# A minibinder for an SH3 domain-containing protein from Citroniella saccharovorans

Target sequence: MEKNKKKYSVSEGPLNVRKEASSDSELMGQLQTGDVIEALEEKEVAGEAWVKFSKDDLSGWVSVKYLSVDIGISPIATYKIVIPDLNVRKEPKTDSDVLTTLGYWQSVDVFEKITNENGEVWLKIKSAGSSDGFGYILSDMAVEE

Starting binder: QTLRERMEEILRKYLELLDADHSSASAHRKRLKYAKEFREELQAVYEKEDSPEGNAIFLEYLRRFYALFPY

Predicted complex (target, then binder):
């Protein structure tokens, strides 16, 4: 029953904090890149998502456009990609939808190792475009740093 | 034999191996095995050259192979 509220980090600061869920609303203050907030309310206005928060002595609404879901855990390892254009997938299997790609020699933080039904080891990484903030890459195409 | 000629031979070797070994339930696992071996063999040749031109050729051949067999 506890803690089903989402946490967000500011991906592009400075981010204006508004009295209402509108860019025309009174400016209450700003958040900076890397600041973390907990969403007290969420709503959509004219197709744009907004979240309300209260932190210290600043409260108000911010646009979700400049936020990322804060997963609240530390990585277990860092890996480097050893092929060009490695797919980041929605599920830990080769025929899963592609979220984005990683380039040769790019470093990524890994949060979990998952062995799928076929015995393949997949690496769970942060990825934009995923509803839970994660995507998956095949470990065979990366090396631990 | 030039670096490019050596890497061309490696690419052709693995493309032939992958052509011959398809259709079974184990084909996916063998494809992954050959993809890794291709990369390792290519890298071993590249590491002996250690030049900017060598790096560009290495990446060219990686891109040619993995465009056909994406992961």
């Amino acid at each position: 029953m506890e803690k089903n509220k989402k946490k967000y980090s500011v991906s592009e600061g400075p981010l204006n904090v508004r009295k209402e869920a509108s860019s025309d609303s009174e400016l209450m203050g700003q958040l900076q890149t890397g600041d973390v907030i907990e969403a007290l309310e969420e709503k959509e206005v004219a197709g744009e998502a907004w979240v309300k928060f209260s932190k210290d002595d600043l409260s108000g609404w911010v646009s979700v456009k400049y936020l990322s879901v804060d997963i609240g855990i530390s990585p277990i390892a860092t890996y480097k990609i050893v092929i060009p254009d490695l797919n980041v997938r929605k599920e830990p299997k080769t025929d899963s939808d592609v979220l984005t790609t990683l380039g040769y020699w790019q470093s990524v933080d890994v949060f979990e190792k998952i062995t799928n039904e076929n015995g393949e080891v997949w690496l769970k990484i942060k990825s934009a475009g995923s509803s839970d903030g994660f995507g998956y890459i095949l470990s065979d195409m990366a090396v631990e740093e | 034999q030039t670096l490019r000629e050596r890497m061309e031979e490696i690419l052709r070797k693995y493309l032939e191996l992958l052509d011959a070994d398809h259709s079974s339930a184990s084909a996916h696992r063998k494809r992954l095995k050959y993809a890794k071996e291709f990369r390792e063999e290519l890298q071993a040749v590249y590491e002996k050259e250690d030049s900017p031109e060598g790096n560009a050729i290495f990446l060219e051949y990686l891109r040619r192979f993995y465009a056909l067999f994406p992961y």

All structures and shifts in binding described here came from computation, not experiment.

## The faces of helices 2 and 3

The variant p.Arg29Glu/p.Leu32Tyr/p.Leu62Gln had much lower predicted affinity than the starting design and could not be placed reliably on the target. Binder Leu32 had rested on target Leu138 and Asp140, and Leu62 on target Pro84 and Tyr104, while Arg29 only grazed the surface. A bulky ring and a polar amide may have suited those leucine sites poorly.

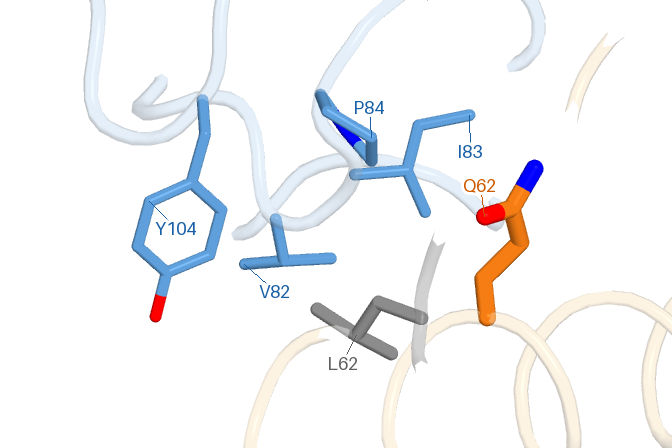
The p.Leu62Gln change near target Pro84 and Tyr104, with the old side chain gray, the new one orange and target residues blue. In every panel, a dashed line is a polar contact in that particular model; only those that persist from model to model count as bonds in the text.

With p.Arg29Ala/p.Leu59Phe/p.Tyr66Leu, the binder was expected to be far weaker, and its position was uncertain. In helix 3, Leu59 had contacted target Tyr104, and Tyr66 had covered target Ile83 and Met141. Leucine might have covered that hydrophobic pair less fully than a ring.

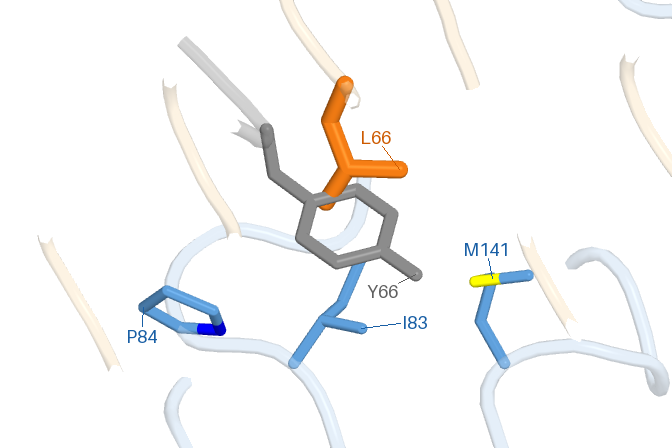
The p.Tyr66Leu change beside target Ile83, Pro84 and Met141.

Predicted affinity fell steeply for p.Leu32Ile/p.Arg39Val/p.Tyr71Gln, which gave no dependable complex. Binder Arg39 had lain against target Val82 and hydrogen-bonded to the target's Asp140 backbone, a bond valine's side chain cannot make. The C-terminal Tyr71 had bonded through its backbone to target Asn87 and covered target Leu138 and Met141, nonpolar partners for which glutamine seemed ill suited.

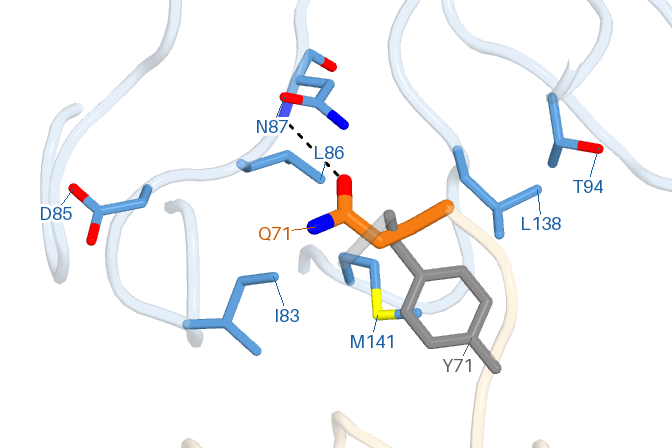
The p.Tyr71Gln change near target Asn87, Leu138 and Met141.

The changes p.Arg29Trp/p.Arg39Ala/p.Arg63Ile/p.Tyr71Arg were expected to hurt greatly, and the binding mode was unresolved. They removed the binder's Arg39 side chain and the Arg63 charge that had paired with target Asp85. They also put a charge where Tyr71 had met hydrophobic surface.

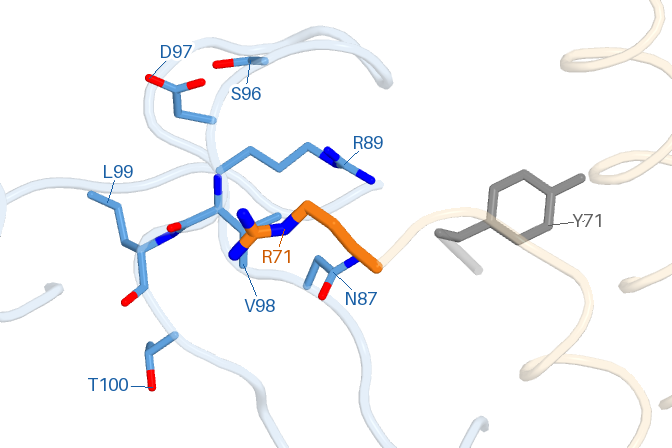
The p.Tyr71Arg change, laid onto the earlier design's pose, near target Asn87, Arg89 and Leu99.

For p.Ala35Ser/p.Asn55Phe/p.Tyr66Phe, predicted affinity was higher, and this became the working design. Binder Phe55 met target Tyr104, where asparagine had made no lasting contact. Phe66 kept target Ile83 and Met141 and added Pro84, while Ser35, like alanine, only brushed target Met141. The extra nonpolar contact plausibly outweighed the loss of the binder's Arg39 hydrogen bond and Arg63 salt bridge.

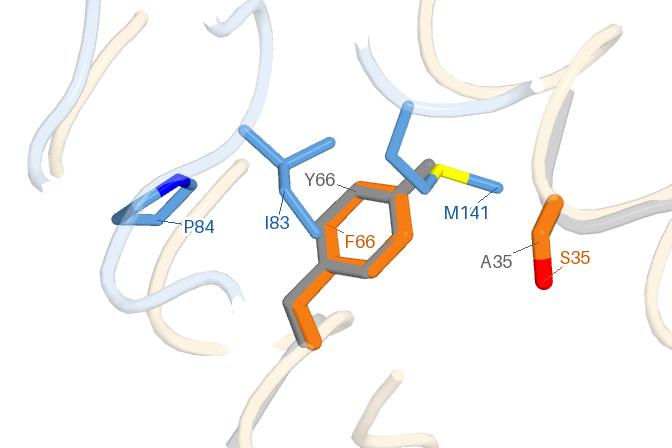
The p.Tyr66Phe and p.Ala35Ser changes with target Ile83, Pro84 and Met141.

## Around target Val82, Pro84 and Tyr104

The variant p.Ser23Asn/p.His28Gln/p.Arg39Tyr was expected to be a weaker binder than the working design. Tyr39 leaned on target Val82 as arginine had, Gln28 lost histidine's faint touch on target Glu120, and binder position 23 stayed out of contact. These small differences did not explain the decline.

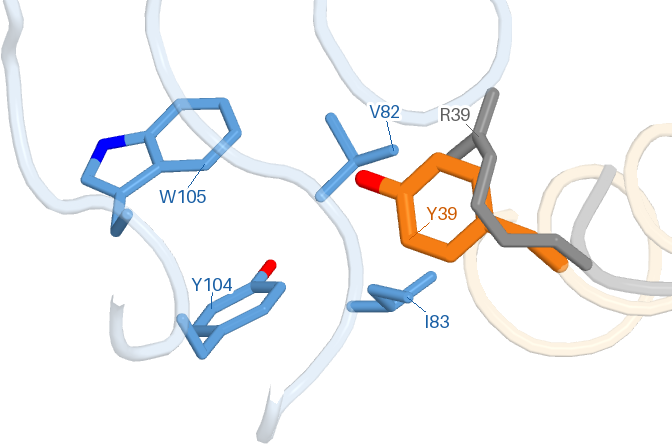
The p.Arg39Tyr change near target Val82, Tyr104 and Trp105.

Predicted affinity was lower with p.Arg39Val/p.Phe55Leu/p.Leu62Ser. Binder Val39 still met target Val82, but Leu55 shifted from target Tyr104 to Trp105. Ser62 retained leucine's partners and hydrogen-bonded to target Tyr104, yet so small a residue probably buried less surface. The salt bridge from binder Lys36 to target Asp140 also disappeared.

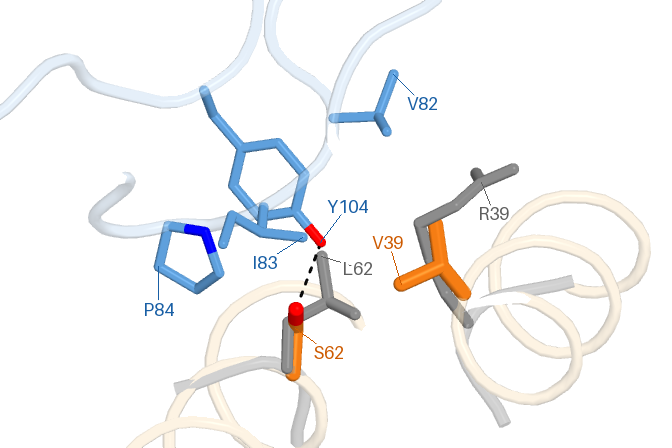
The p.Leu62Ser and p.Arg39Val changes with target Val82, Pro84 and Tyr104.

Combining p.Lys36Tyr/p.Phe58Leu/p.Leu59Ile/p.Leu62Ile was expected to hurt severely. Binder Tyr36 lost lysine's hold on target Asp140. Leu58 stayed on target Tyr104, while Ile59 added target Pro84 and Ile62 added target Ile83. More contacts need not mean a better fit: the smaller residue at 58, or β-branched residues in helix 3, may have cost more than was gained.

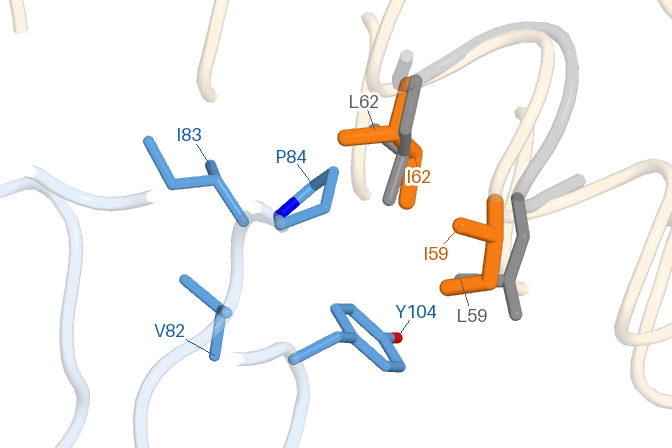
The p.Leu62Ile and p.Leu59Ile changes with target Ile83, Pro84 and Tyr104.

## The C-terminus and the Leu138 side of the target

Predicted affinity was about the same for p.Leu32Ile/p.Leu59Met/p.Tyr71Leu, so the working design stood. Binder Ile32 added target Glu120, and Met59 added target Pro84. Leu71 still covered target Leu138 and Met141, but the backbone-to-backbone bond with target Asn87 was lost, as was the binder's Lys36 salt bridge. Gains and losses may have cancelled.

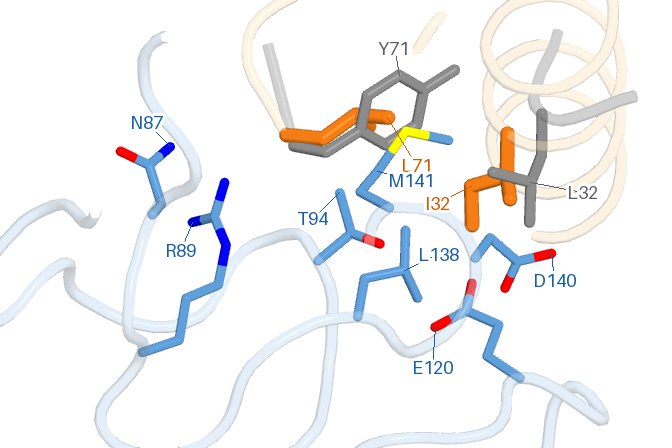
The p.Tyr71Leu and p.Leu32Ile changes near target Asn87, Glu120 and Leu138.

A weaker binder was expected from p.Glu16Ala/p.Val45Ala/p.Leu59Met/p.Tyr71Gln. Neither new alanine touched the target, and Met59 again reached target Pro84. Gln71 only skimmed the site tyrosine had occupied, and binder Lys36 left target Asp140, although binder Arg31 paired with target Glu120. The looser C-terminus was a plausible cause.

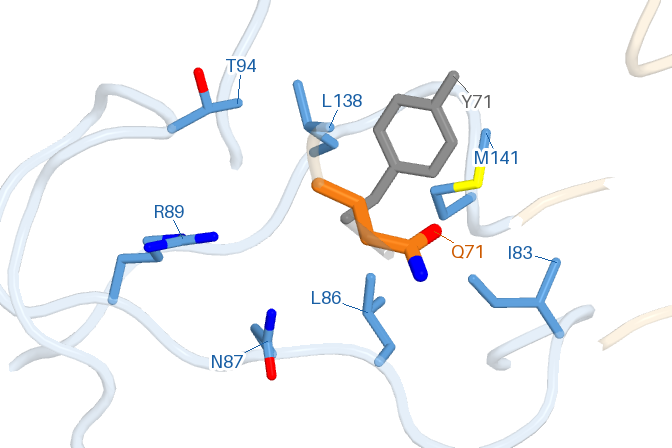
The p.Tyr71Gln change among target Asn87, Arg89, Leu138 and Met141.

The set p.His28Asn/p.Leu32Ile/p.Arg39Gln/p.Leu59Met was expected to help and became the working design. Binder Ile32 and Met59 again added target Glu120 and Pro84, respectively, while Asn28 made no stable contact. Gln39 kept arginine's contact with target Val82 and also hydrogen-bonded to its backbone, and the unchanged binder Gln43 bonded to target Tyr104. These amide bonds may have contributed, and the gain came despite losing the Lys36 salt bridge.

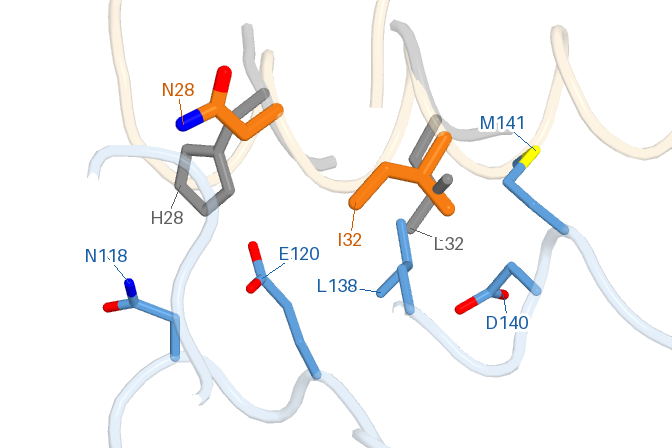
The p.Leu32Ile and p.His28Asn changes near target Glu120, Leu138 and Asp140.

## The hydrophobic patch and its polar rim

Predicted affinity was far lower for p.Lys36Met/p.Phe55Gly/p.Leu62Met/p.Phe66Trp. Binder Met62 and Trp66 kept their predecessors' partners, and Met36 moved from target Asp140 to Met141. Gly55 left target Tyr104, and the binder's Gln43 bond to that residue vanished. Replacing a ring with glycine probably cost both packing and helix stability.

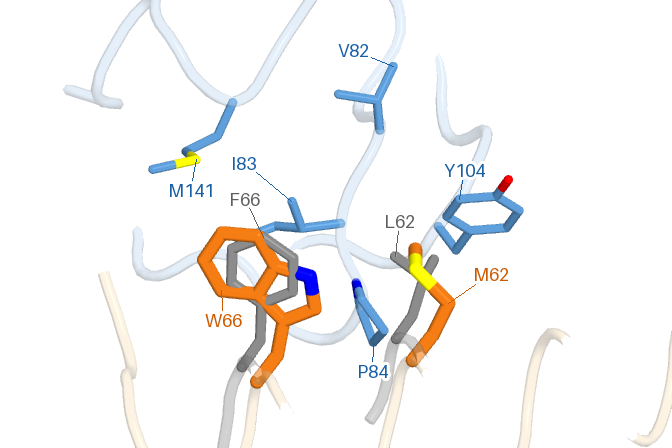
The p.Phe66Trp and p.Leu62Met changes with target Pro84, Tyr104 and Met141.

The variant p.Ile32Leu/p.Gln39Leu/p.Tyr71Asn was expected to bind much more weakly. Binder Leu32 retained only target Asp140, and Leu39 touched target Val82 without glutamine's hydrogen bond. Asn71 bonded to target Asn87 but gave up target Leu138. Uncovering that leucine from both positions may have been costly.

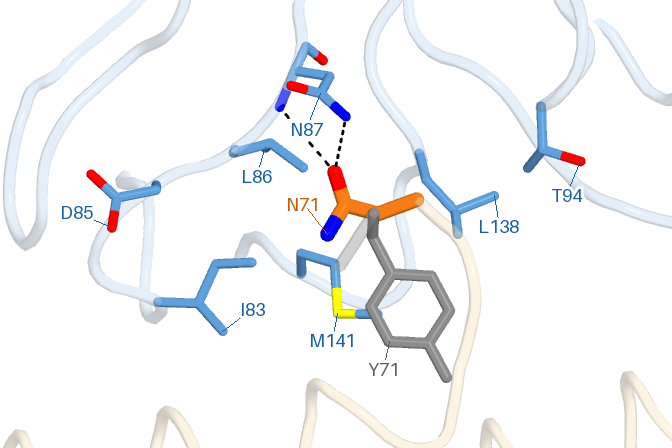
The p.Tyr71Asn change near target Leu86, Asn87 and Met141.

A large drop in predicted affinity followed p.Arg29Met/p.Ile32Phe/p.Gln39Met/p.Tyr71Phe. Binder Phe71 reproduced tyrosine's contacts, and Met29 lost only a marginal touch. Phe32, however, kept just target Leu138, and neither Met39 nor Gln43 hydrogen-bonded to the target. This pointed toward a poorer fit of helix 2.

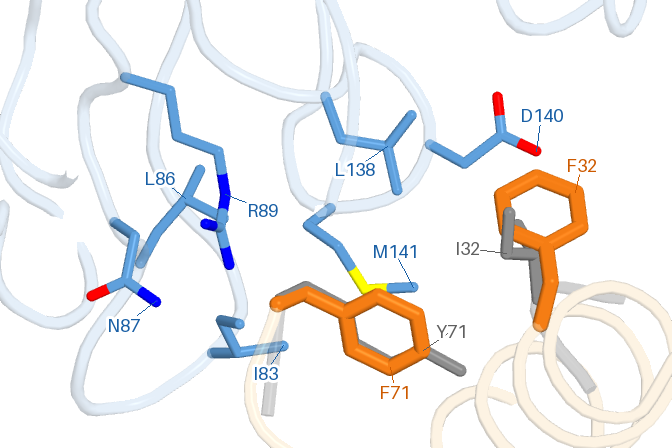
The p.Tyr71Phe and p.Ile32Phe changes near target Asn87, Leu138 and Met141.

The changes p.Gln39Asn/p.Gln43Phe/p.Phe55Ala/p.Phe66Gln were expected to hurt badly. The shorter binder Asn39 hardly reached target Val82, while Phe43 lost the bond to target Tyr104 and Ala55 lost the packing against it. Gln66 bonded to the target's Asp85 backbone but left target Pro84 and Met141, apparently a poor exchange for a hydrophobic ring.

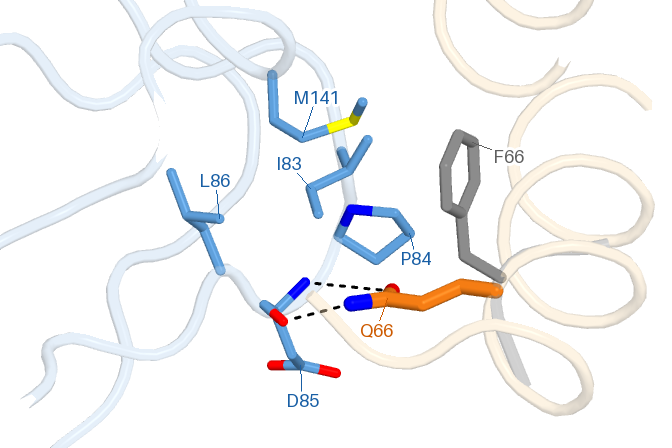
The p.Phe66Gln change with target Ile83, Asp85 and Met141.

With p.Ile32Thr/p.Ser35Gly/p.Gln43Asp/p.Phe58Val, predicted affinity was much lower. Binder Thr32 held only target Asp140, Gly35 touched nothing steadily, and both Asp43 and Val58 lost target Tyr104. The binder's Gln39 bond also broke, although the Lys36 salt bridge returned. The smaller side chains probably left the interface underfilled.

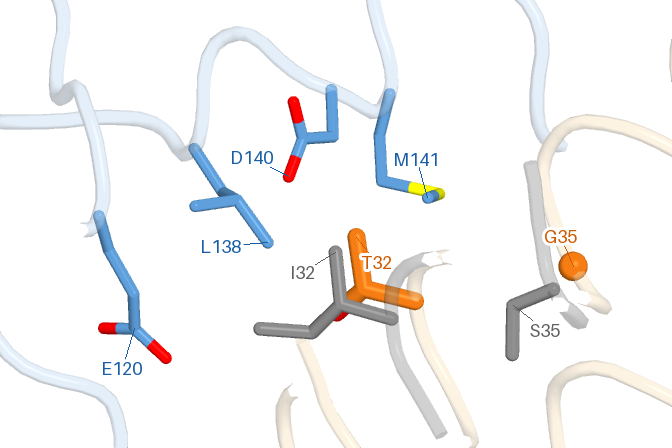
The p.Ile32Thr and p.Ser35Gly changes near target Leu138, Asp140 and Met141.

A far weaker binder was expected from p.Ser35Asp/p.Phe55Met/p.Phe58Ile/p.Leu62Lys, and no trustworthy placement emerged. Binder Phe55, Phe58 and Leu62 had all gathered around target Tyr104, and Ser35 had sat near target Met141. Removing both rings and bringing charges to nonpolar surface likely disrupted this patch.

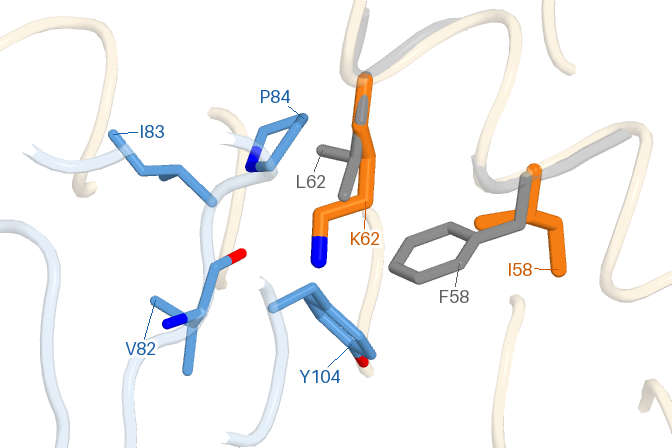
The p.Leu62Lys and p.Phe58Ile changes, laid onto the earlier design's pose, near target Pro84 and Tyr104.

The variant p.Ser26Asp/p.Ser51Thr/p.Tyr71Leu left predicted affinity essentially unchanged and was not adopted. Binder positions 26 and 51 made no lasting target contact before or after. Leu71 kept target Leu138 and Met141 but lost the bonds to target Asn87, while binder Asn28 gained one to target Thr94. Leucine thus seemed an adequate substitute at the C-terminus.

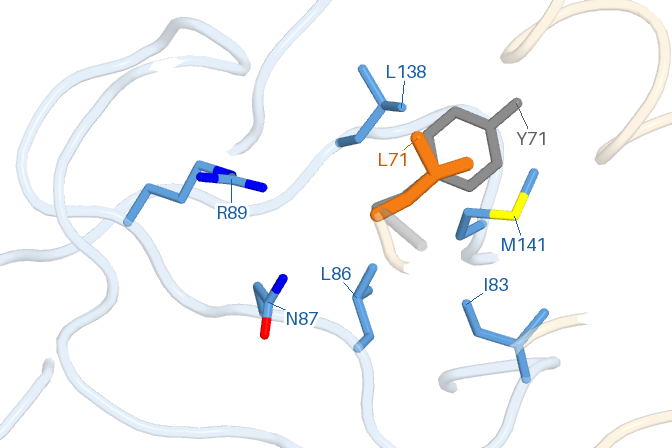
The p.Tyr71Leu change with target Asn87, Leu138 and Met141.

## What the target wants from a binder

The best design combined p.Ala35Ser/p.Asn55Phe/p.Tyr66Phe with p.His28Asn/p.Leu32Ile/p.Arg39Gln/p.Leu59Met. It had higher predicted affinity than the start and a confidently modelled interface.

Final binder: QTLRERMEEILRKYLELLDADHSSASANRKRIKYSKEFQEELQAVYEKEDSPEGFAIFMEYLRRFFALFPY

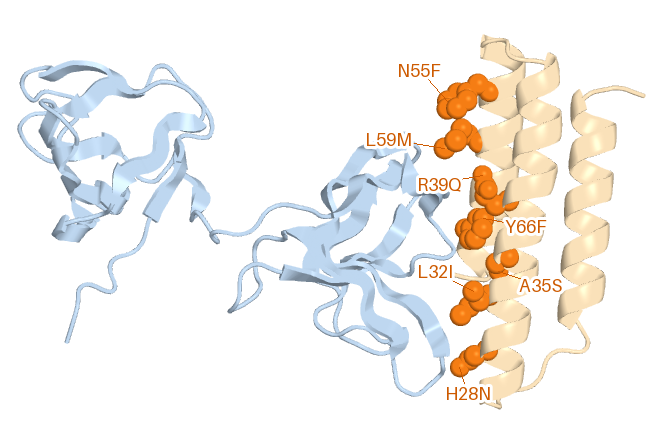
The whole final complex, with the target pale blue, the binder pale orange and side chains that differ from the start as orange spheres.

No change was tried alone, so the preferences at individual positions were inferred. The predictions favored a hydrophobic face on binder helix 3: Phe55 and Phe58 on target Tyr104, Met59 and Leu62 on target Pro84 and Tyr104, and Phe66 over target Ile83, Pro84 and Met141. On helix 2 they favored Ile32 against target Leu138, a small residue at 35, and glutamines at 39 and 43 to bond with the target's Val82 backbone and Tyr104. At binder position 71, tyrosine or leucine suited target Leu138 and Met141.

The predictions argued against shrinking the helix 3 rings, putting polar or charged residues at binder positions 62, 66 or 71, and placing an aromatic residue at 32. Salt bridges to target Asp85 and Asp140 appeared dispensable, and not worth gaining at the expense of hydrophobic packing.